# Side-chain replacements in a nanobody against an SCO5918 family protein

The starting design is a 126-residue nanobody, modelled with its CDR2 along a strand of an SCO5918 family protein from Streptomycetaceae and its CDR3 against a nearby loop.

Target: MRCVIAGVAFDLTKDGVVAAMKGVKAEPATGVYVIVGRGHYPVKQVGEVVTGQDRRDFTATEVARAMTRLGFTVRDAAAEAAARELTPLEAASAMLGTPMSA

Starting design: EVQLLESGGGEVQPGGSLRLSCAASGFTFSTYRMSWYRQAPGKQREWVSTILKSGITGYAESVKGRFTISRDNAKNTLYLQMSSLRAEDTAVYYCAAVDEASVRLSIDHERAYDYWGQGTLVTVKP

Co-folded model of the target and the binder:
Amino acid sequence: MRCVIAGVAFDLTKDGVVAAMKGVKAEPATGVYVIVGRGHYPVKQVGEVVTGQDRRDFTATEVARAMTRLGFTVRDAAAEAAARELTPLEAASAMLGTPMSA
Amino acid sequence: EVQLLESGGGEVQPGGSLRLSCAASGFTFSTYRMSWYRQAPGKQREWVSTILKSGITGYAESVKGRFTISRDNAKNTLYLQMSSLRAEDTAVYYCAAVDEASVRLSIDHERAYDYWGQGTLVTVKP
């Protein structure tokens, strides 16, 4: 699958990403991350390892889109942490996509 | 001593195909990032393609879909398969290498590479 990251076209496959991440220690995942095998890797780390580009030259969104297209699970650690802190009413409201009633 | 020796250049008709090779020695080939660059007469040297140690490949927009970079780690050899060649592909093609563990610059940044070959000339006849 051809993916454009940092203005460069890469030939990416799910197996190729798995191979590239083999042996890579995950950085702390405080934002958007990708699940690769057993590792939870920040999307910026995945982008850097997989493409060899400086992480300042691409966005988390570019990488997250590419990883989703390849079939990887992409999650947001900050959103997950925020959801765990909600009251039951607030959590139910967030799941339904409606603002809380006054 | 690190050596990169390109071969396979020559003359070809438009629409033709050519395969370049780069024989490498003096370093652990399988851990290195390998790239092709080219320089047409009167122009700056430009990035063509990179293959990472992982096998992931990237291409300049001008060659995407026509060129294929590959490597054979058992033979310490980098390849560039060129097809659908055009007059604008006429250039001296260079092999470039850097240890992926030590590089801090992006793949398409000429200064990222420590080692360079002498080049091989590809001429696409008008």
């Amino acid at each position: 699958m051809r993916c454009v990251i940092a203005g460069v076209a890469f030939d990416l496959t799910k197996d190729g990403v798995v191979a590239a991440m083999k042996g890579v220690k995950a950085e702390p995942a405080t934002g958007v991350y990708v699940i690769v095998g057993r590792g939870h890797y920040p999307v910026k780390q995945v982008g850097e390892v997989v493409t060899g580009q400086d992480r300042r030259d691409f966005t988390a969104t570019e990488v997250a889109r590419a990883m989703t297209r390849l079939g990887f699970t992409v999650r947001d650690a900050a959103a997950e942490a925020a959801a765990r802190e909600l009251t039951p009413l607030e959590a139910a409201s967030a799941m339904l996509g409606t603002p809380m009633s006054a | 001593e690190v050596q990169l020796l390109e071969s396979g250049g020559g003359e070809v008709q438009p629409g033709g195909s050519l395969r370049l090779s780069c024989a490498a020695s003096g370093f652990t080939f399988s851990t290195y990032r390998m790239s092709w660059y080219r320089q047409a007469p009167g122009k700056q040297r430009e990035w063509v393609s990179t293959i990472l140690k992982s096998g992931i490949t990237g291409y300049a927009e001008s060659v995407k879909g026509r060129f294929t970079i590959s490597r054979d780690n058992a033979k310490n050899t980098l390849y560039l398969q060129m097809s659908s060649l055009r007059a604008e592909d006429t250039a001296v093609y260079y092999c470039a290498a850097v240890d992926e563990a030590s590089v801090r610059l992006s793949i398409d940044h000429e200064r990222a590479y420590d080692y360079w070959g002498q080049g091989t000339l590809v001429t696409v006849k008008p």

Numbering runs sequentially along each chain, without an antibody scheme, and residues are the binder's unless labelled as the target's. In CDR2, T57 and Y59 form backbone-to-backbone hydrogen bonds with target D11 and A9. L52 rests on target T51, S54 on target A20, and I56 on target L12 and V50. In CDR3, S106 and I107 meet the target's G52–D54 loop, while framework W47 and K64 lie against target V8 and R2.

All structures and outcomes here come from prediction rather than measurement. Each design is compared with its parent, the best design so far.

Design 1. R33H replaces a CDR1 arginine that grazes target G52. The variant is predicted to engage the target far less strongly than the parent does. It has no reliable pose, and so light an original contact does not explain the loss.

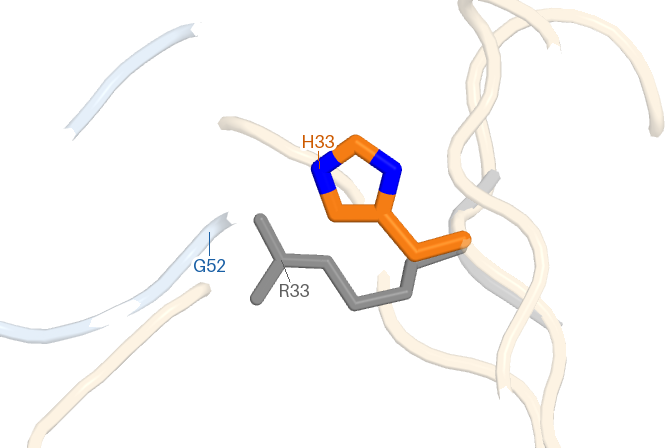
R33H near target G52, overlaid on the parent's pose, with the old side chain gray, the new one orange and the target blue. Dashes in these pictures mark polar contacts in a single prediction; the discussion ignores those that don't recur across predictions.

Design 2. D108T changes a CDR3 aspartate lightly touching target V8 and Q53. Predicted binding is steady, and the parent stays. Threonine still brushes target V8, while L52 gains contact with target G52 and S106 a hydrogen bond to target Q53. The negative charge appears dispensable.

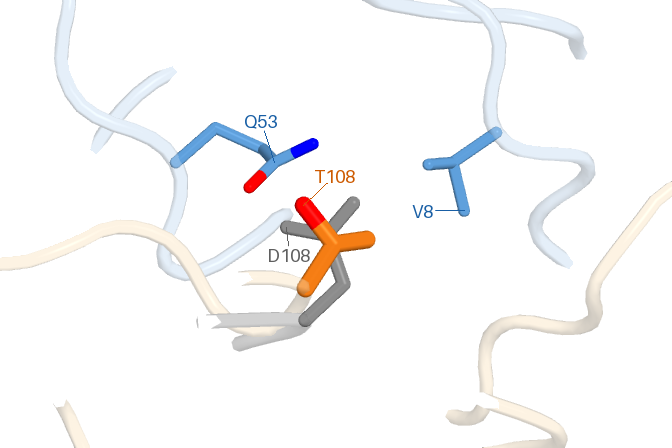
D108T beside target V8 and Q53.

Design 3. L52V shortens the leucine resting on target T51. In the prediction, this variant performs far worse than the parent and finds no dependable placement. Valine is also hydrophobic, but it branches closer to the backbone and may lack the necessary reach.

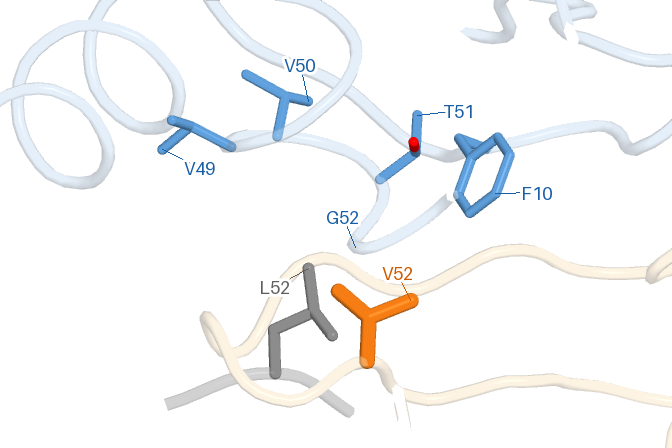
L52V with target F10 and V49 through G52.

Design 4. G58A adds a methyl group where CDR2 skims target V8, A9 and F10. The computed effect on binding is neutral, so glycine stays. Alanine packs against target F10, but Y59 loses its backbone bond. Target R2 gains a salt bridge with E61 while lying close to the like charge of K64. These changes may cancel.

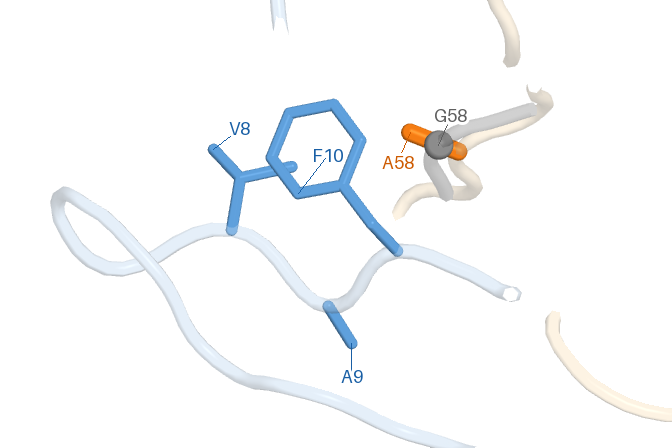
G58A facing target V8, A9 and F10.

Design 5. Y59W+I107W alters the tyrosine bonded to target A9 and the isoleucine that contacts target F10 and G52 and bonds through its backbone to target Q53. The predicted outcome is a large loss of binding. The pose is uncertain; either tryptophan could be too bulky.

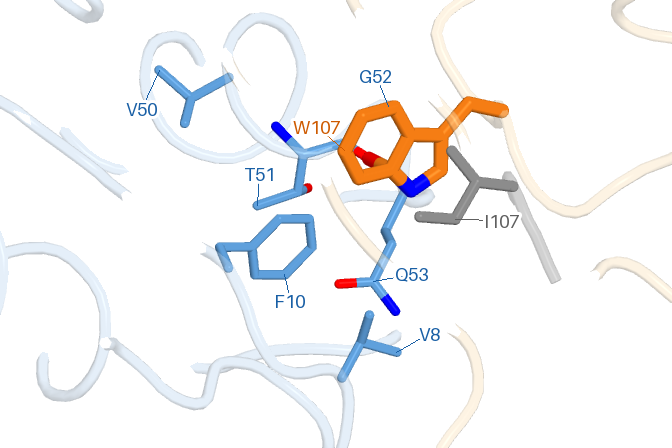
I107W among target V8, F10 and V50 through Q53.

Design 6. G58L puts leucine at the glycine beside target V8 through F10. This binder is expected to bind much less tightly. No convincing pose emerges, which suggests that a gap able to accept alanine cannot hold leucine.

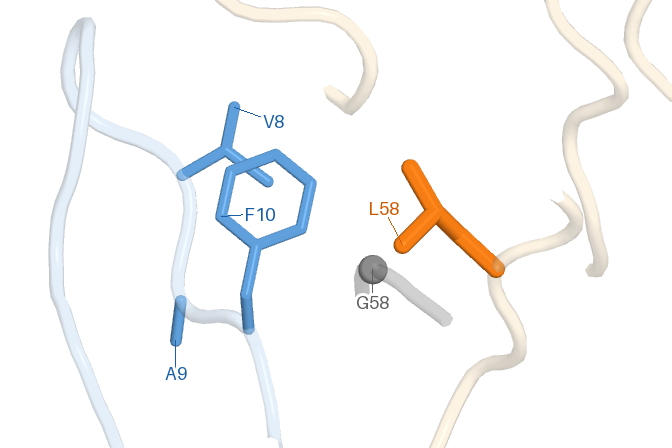
G58L beside target V8, A9 and F10.

Design 7. L105I+S106G changes a leucine grazing target G52 and a serine that contacts target Q53 and hydrogen-bonds to the target D54 backbone. As modelled, the variant engages the target far less strongly, with no trustworthy pose. Losing the serine hydroxyl is a plausible cause, though neither replacement is tested alone.

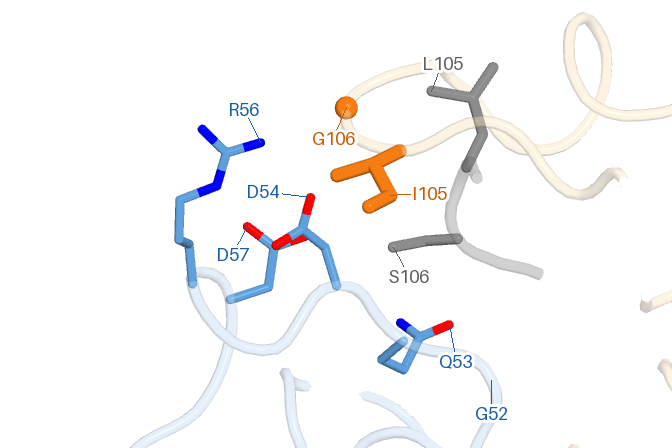
L105I+S106G overlaid on the parent's pose, near target G52, Q53, D54 and D57.

Design 8. L52T+I56V shortens the side chains lying on target T51 and on target L12 and V50, respectively. Predicted binding is much lower. The binder cannot be placed reliably, perhaps because CDR2 loses hydrophobic packing. Threonine also shares the branched shape of the valine in design 3.

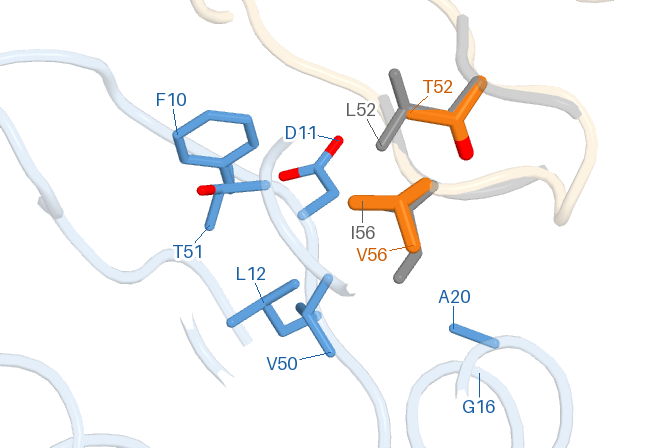
L52T+I56V overlaid on the parent's pose, near target L12, V50 and T51.

Design 9. L105G+D108N replaces two residues with only glancing contacts, the first to target G52 and the second to target V8 and Q53. The variant is predicted to perform better and becomes the parent. Its contacts are essentially unchanged and do not explain the gain. Added loop freedom or removal of the charge might contribute.

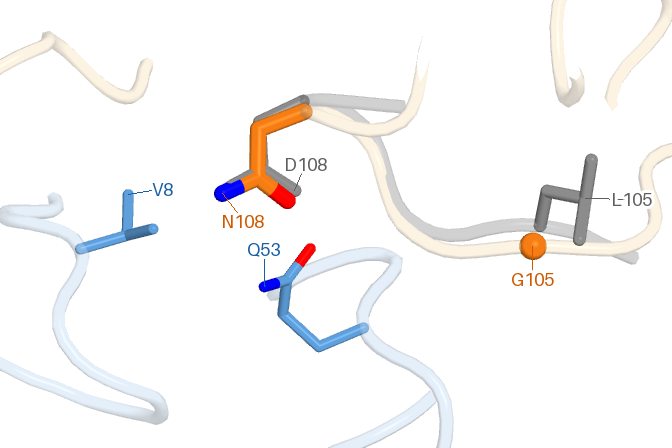
L105G+D108N with target V8 and Q53.

Design 10. V98A trims a CDR3 residue that makes no lasting contact with the target. The computed effect on binding is an improvement, and the replacement is carried forward. Alanine makes no lasting contact either, so the benefit is presumably indirect, perhaps through how CDR3 settles.

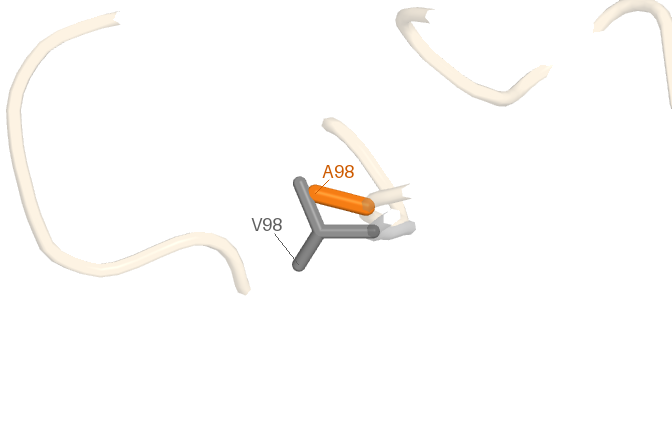
V98A, with no target residue close enough to show.

Design 11. S102T+S106N changes one serine without a regular target contact and another that lies against target Q53, bonding to the target D54 backbone and, in this parent, target D57. The predicted outcome is a gain in binding, and both replacements are kept. T102 stays out of steady contact, and N106 retains the same partners. Its amide may suit their geometry better, but the credit cannot be divided.

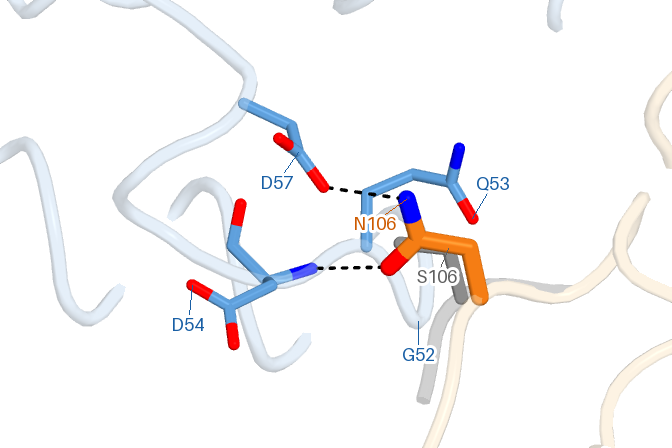
S106N beside target G52, Q53, D54 and D57.

Design 12. R33Y+Y59T replaces the arginine, now hydrogen-bonded to the target G52 backbone, and the tyrosine paired with target A9. This binder is expected to bind far less tightly. T59 keeps the pairing and adds a backbone bond to target R2, but Y33 merely brushes target G52, and N106 loses its hold on target Q53, D54 and D57. Disruption around that target loop is the likely cost.

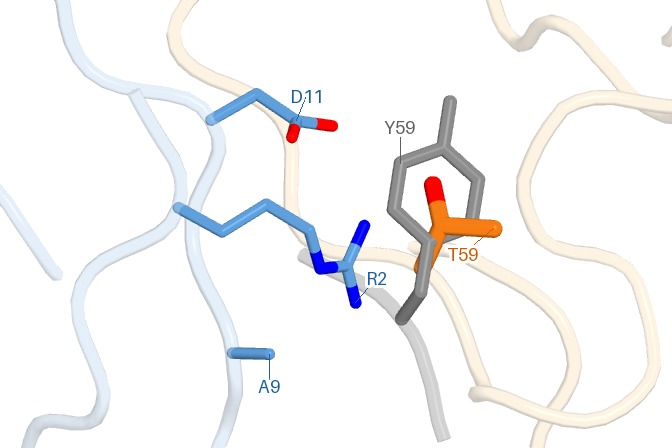
Y59T with target R2, A9 and D11.

Design 13. L52H+T57I changes the leucine on target T51 and the threonine paired with target D11. The variant is predicted to engage the target about as strongly as the parent, which is retained. Histidine bonds to the target T51 backbone, and I57 preserves the pairing, which uses main-chain atoms. S54 gains contact with target A19 and I56 with target G16, possibly offsetting the loss of the R33 hydrogen bond.

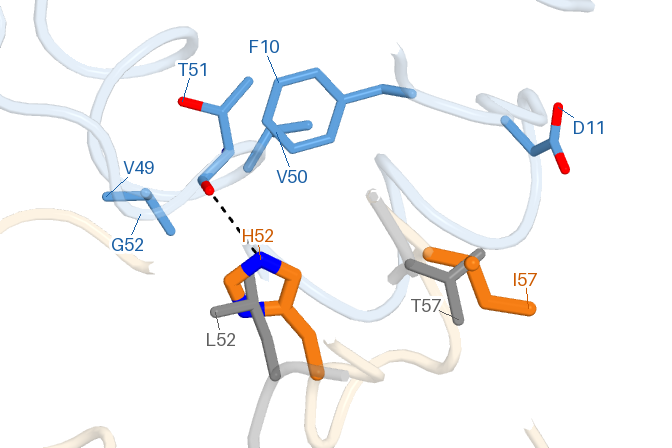
L52H+T57I near target F10, D11 and V49 through G52.

Design 14. G58A+N106I alters the glycine skimming target V8 through F10 and the asparagine bonded to target D54 and D57. Predicted binding is lower. I106 touches target D57 but makes neither hydrogen bond. Among other shifts, A58 again meets target F10 and Y59 loses its pairing. Since G58A alone is neutral in an earlier parent, the nonpolar residue at 106 is the likelier cause.

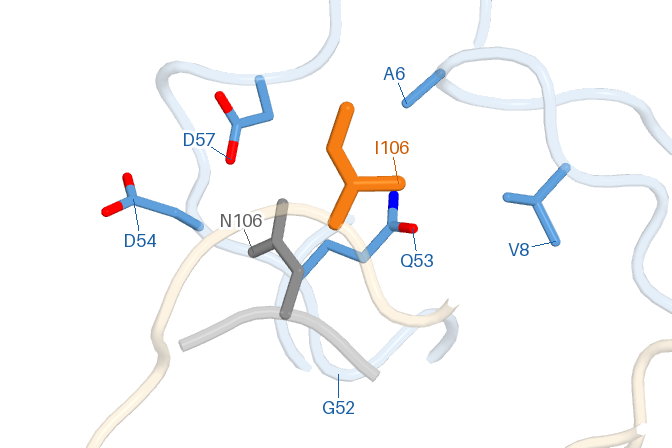
N106I with target Q53, D54 and D57.

Design 15. R33N shortens the side chain that reaches the target G52 backbone. In the prediction, the variant performs far worse than the parent. Asparagine makes no persistent target contact, although N108 gains packing on target V8. Arginine's length or charge probably matters beyond its hydrogen bond, which design 13 loses without net cost.

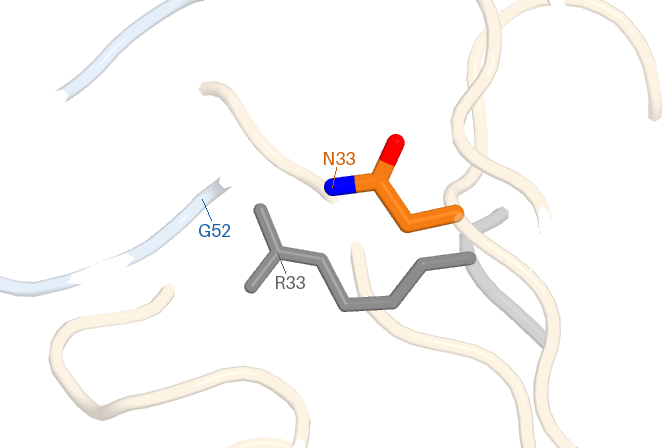
R33N near target G52.

Design 16. T57N+G58L changes the threonine paired with target D11 and the glycine beside target V8 through F10. The computed effect on binding is a large reduction, and the pose is unresolved. Crowding by leucine could account for this, given design 6.

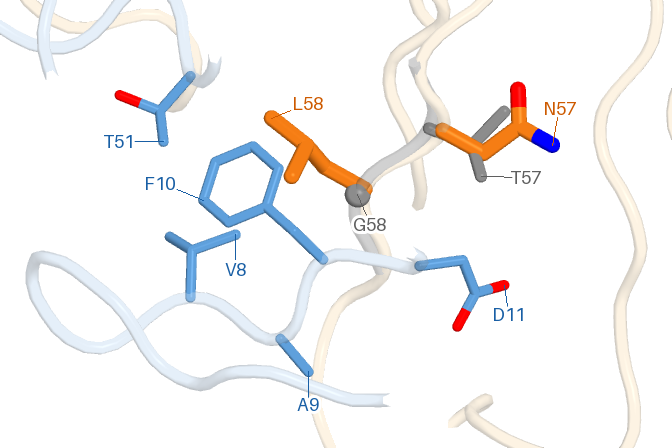
T57N+G58L overlaid on the parent's pose, with target V8 through D11 and T51.

Design 17. G58Y places an aromatic ring where glycine lightly touches the same target strand. The predicted outcome is a large loss of binding. Tyrosine contacts target F10 and L12 and bonds to the target V50 backbone, but the binder shifts. Despite fresh contacts elsewhere, W47 leaves target V8, I56 leaves target L12, and T57 unpairs from target D11. The ring seems to make room by displacing the existing interface.

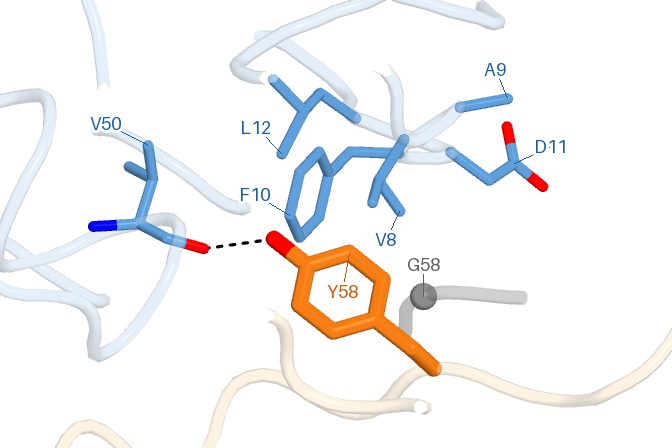
G58Y among target V8 through L12 and V50.

Design 18. N106L+I107Y replaces the asparagine bonded to target D54 and D57 and the isoleucine nestled against target F10, G52 and Q53. This binder is expected to bind much less tightly, and no credible pose results. Leucine cannot make side-chain hydrogen bonds, and tyrosine may overfill the space; either could be responsible.

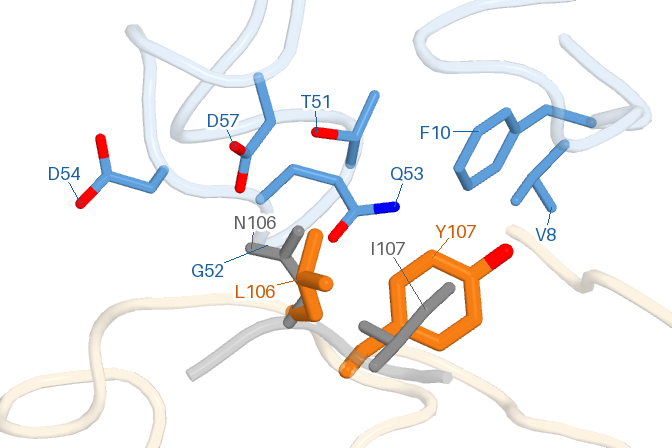
N106L+I107Y with target F10, G52, Q53, D54 and D57.

The best overall is design 11, carrying V98A+S102T+L105G+S106N+D108N. Its predicted binding is far better than the starting design's, and its interface is modelled with confidence.

Final design: EVQLLESGGGEVQPGGSLRLSCAASGFTFSTYRMSWYRQAPGKQREWVSTILKSGITGYAESVKGRFTISRDNAKNTLYLQMSSLRAEDTAVYYCAAADEATVRGNINHERAYDYWGQGTLVTVKP

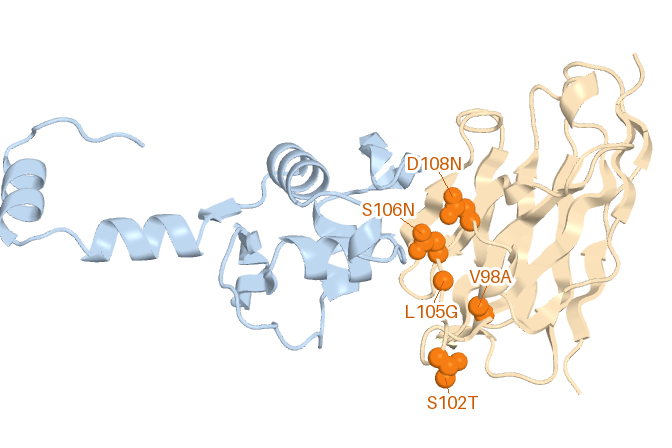
The final complex, with the target pale blue, the binder pale orange and side chains that differ from the start as orange spheres.

Against this target, the predictions favor a CDR2 lying close to the target strand, with backbone pairing at 57 and 59, glycine or at most alanine at 58, and hydrophobic support from W47 and I56. Leucine suits position 52, and histidine is tolerated there alongside T57I. Around the target's G52–D54 loop, they favor arginine at 33, a small hydrogen-bonding side chain such as asparagine at 106, and isoleucine at 107. N108 adds a hydrogen bond to target Q53 in the final model. Alanine is preferred to valine at 98, whereas T102, G105, N106 and N108 are favored only as members of pairs.

The predictions argue against replacing R33, putting short beta-branched residues at 52, or adding a large side chain at 58. Less certainly, because the evidence comes from paired replacements, they also disfavor removing the polar group at 106 or placing an aromatic ring at 107.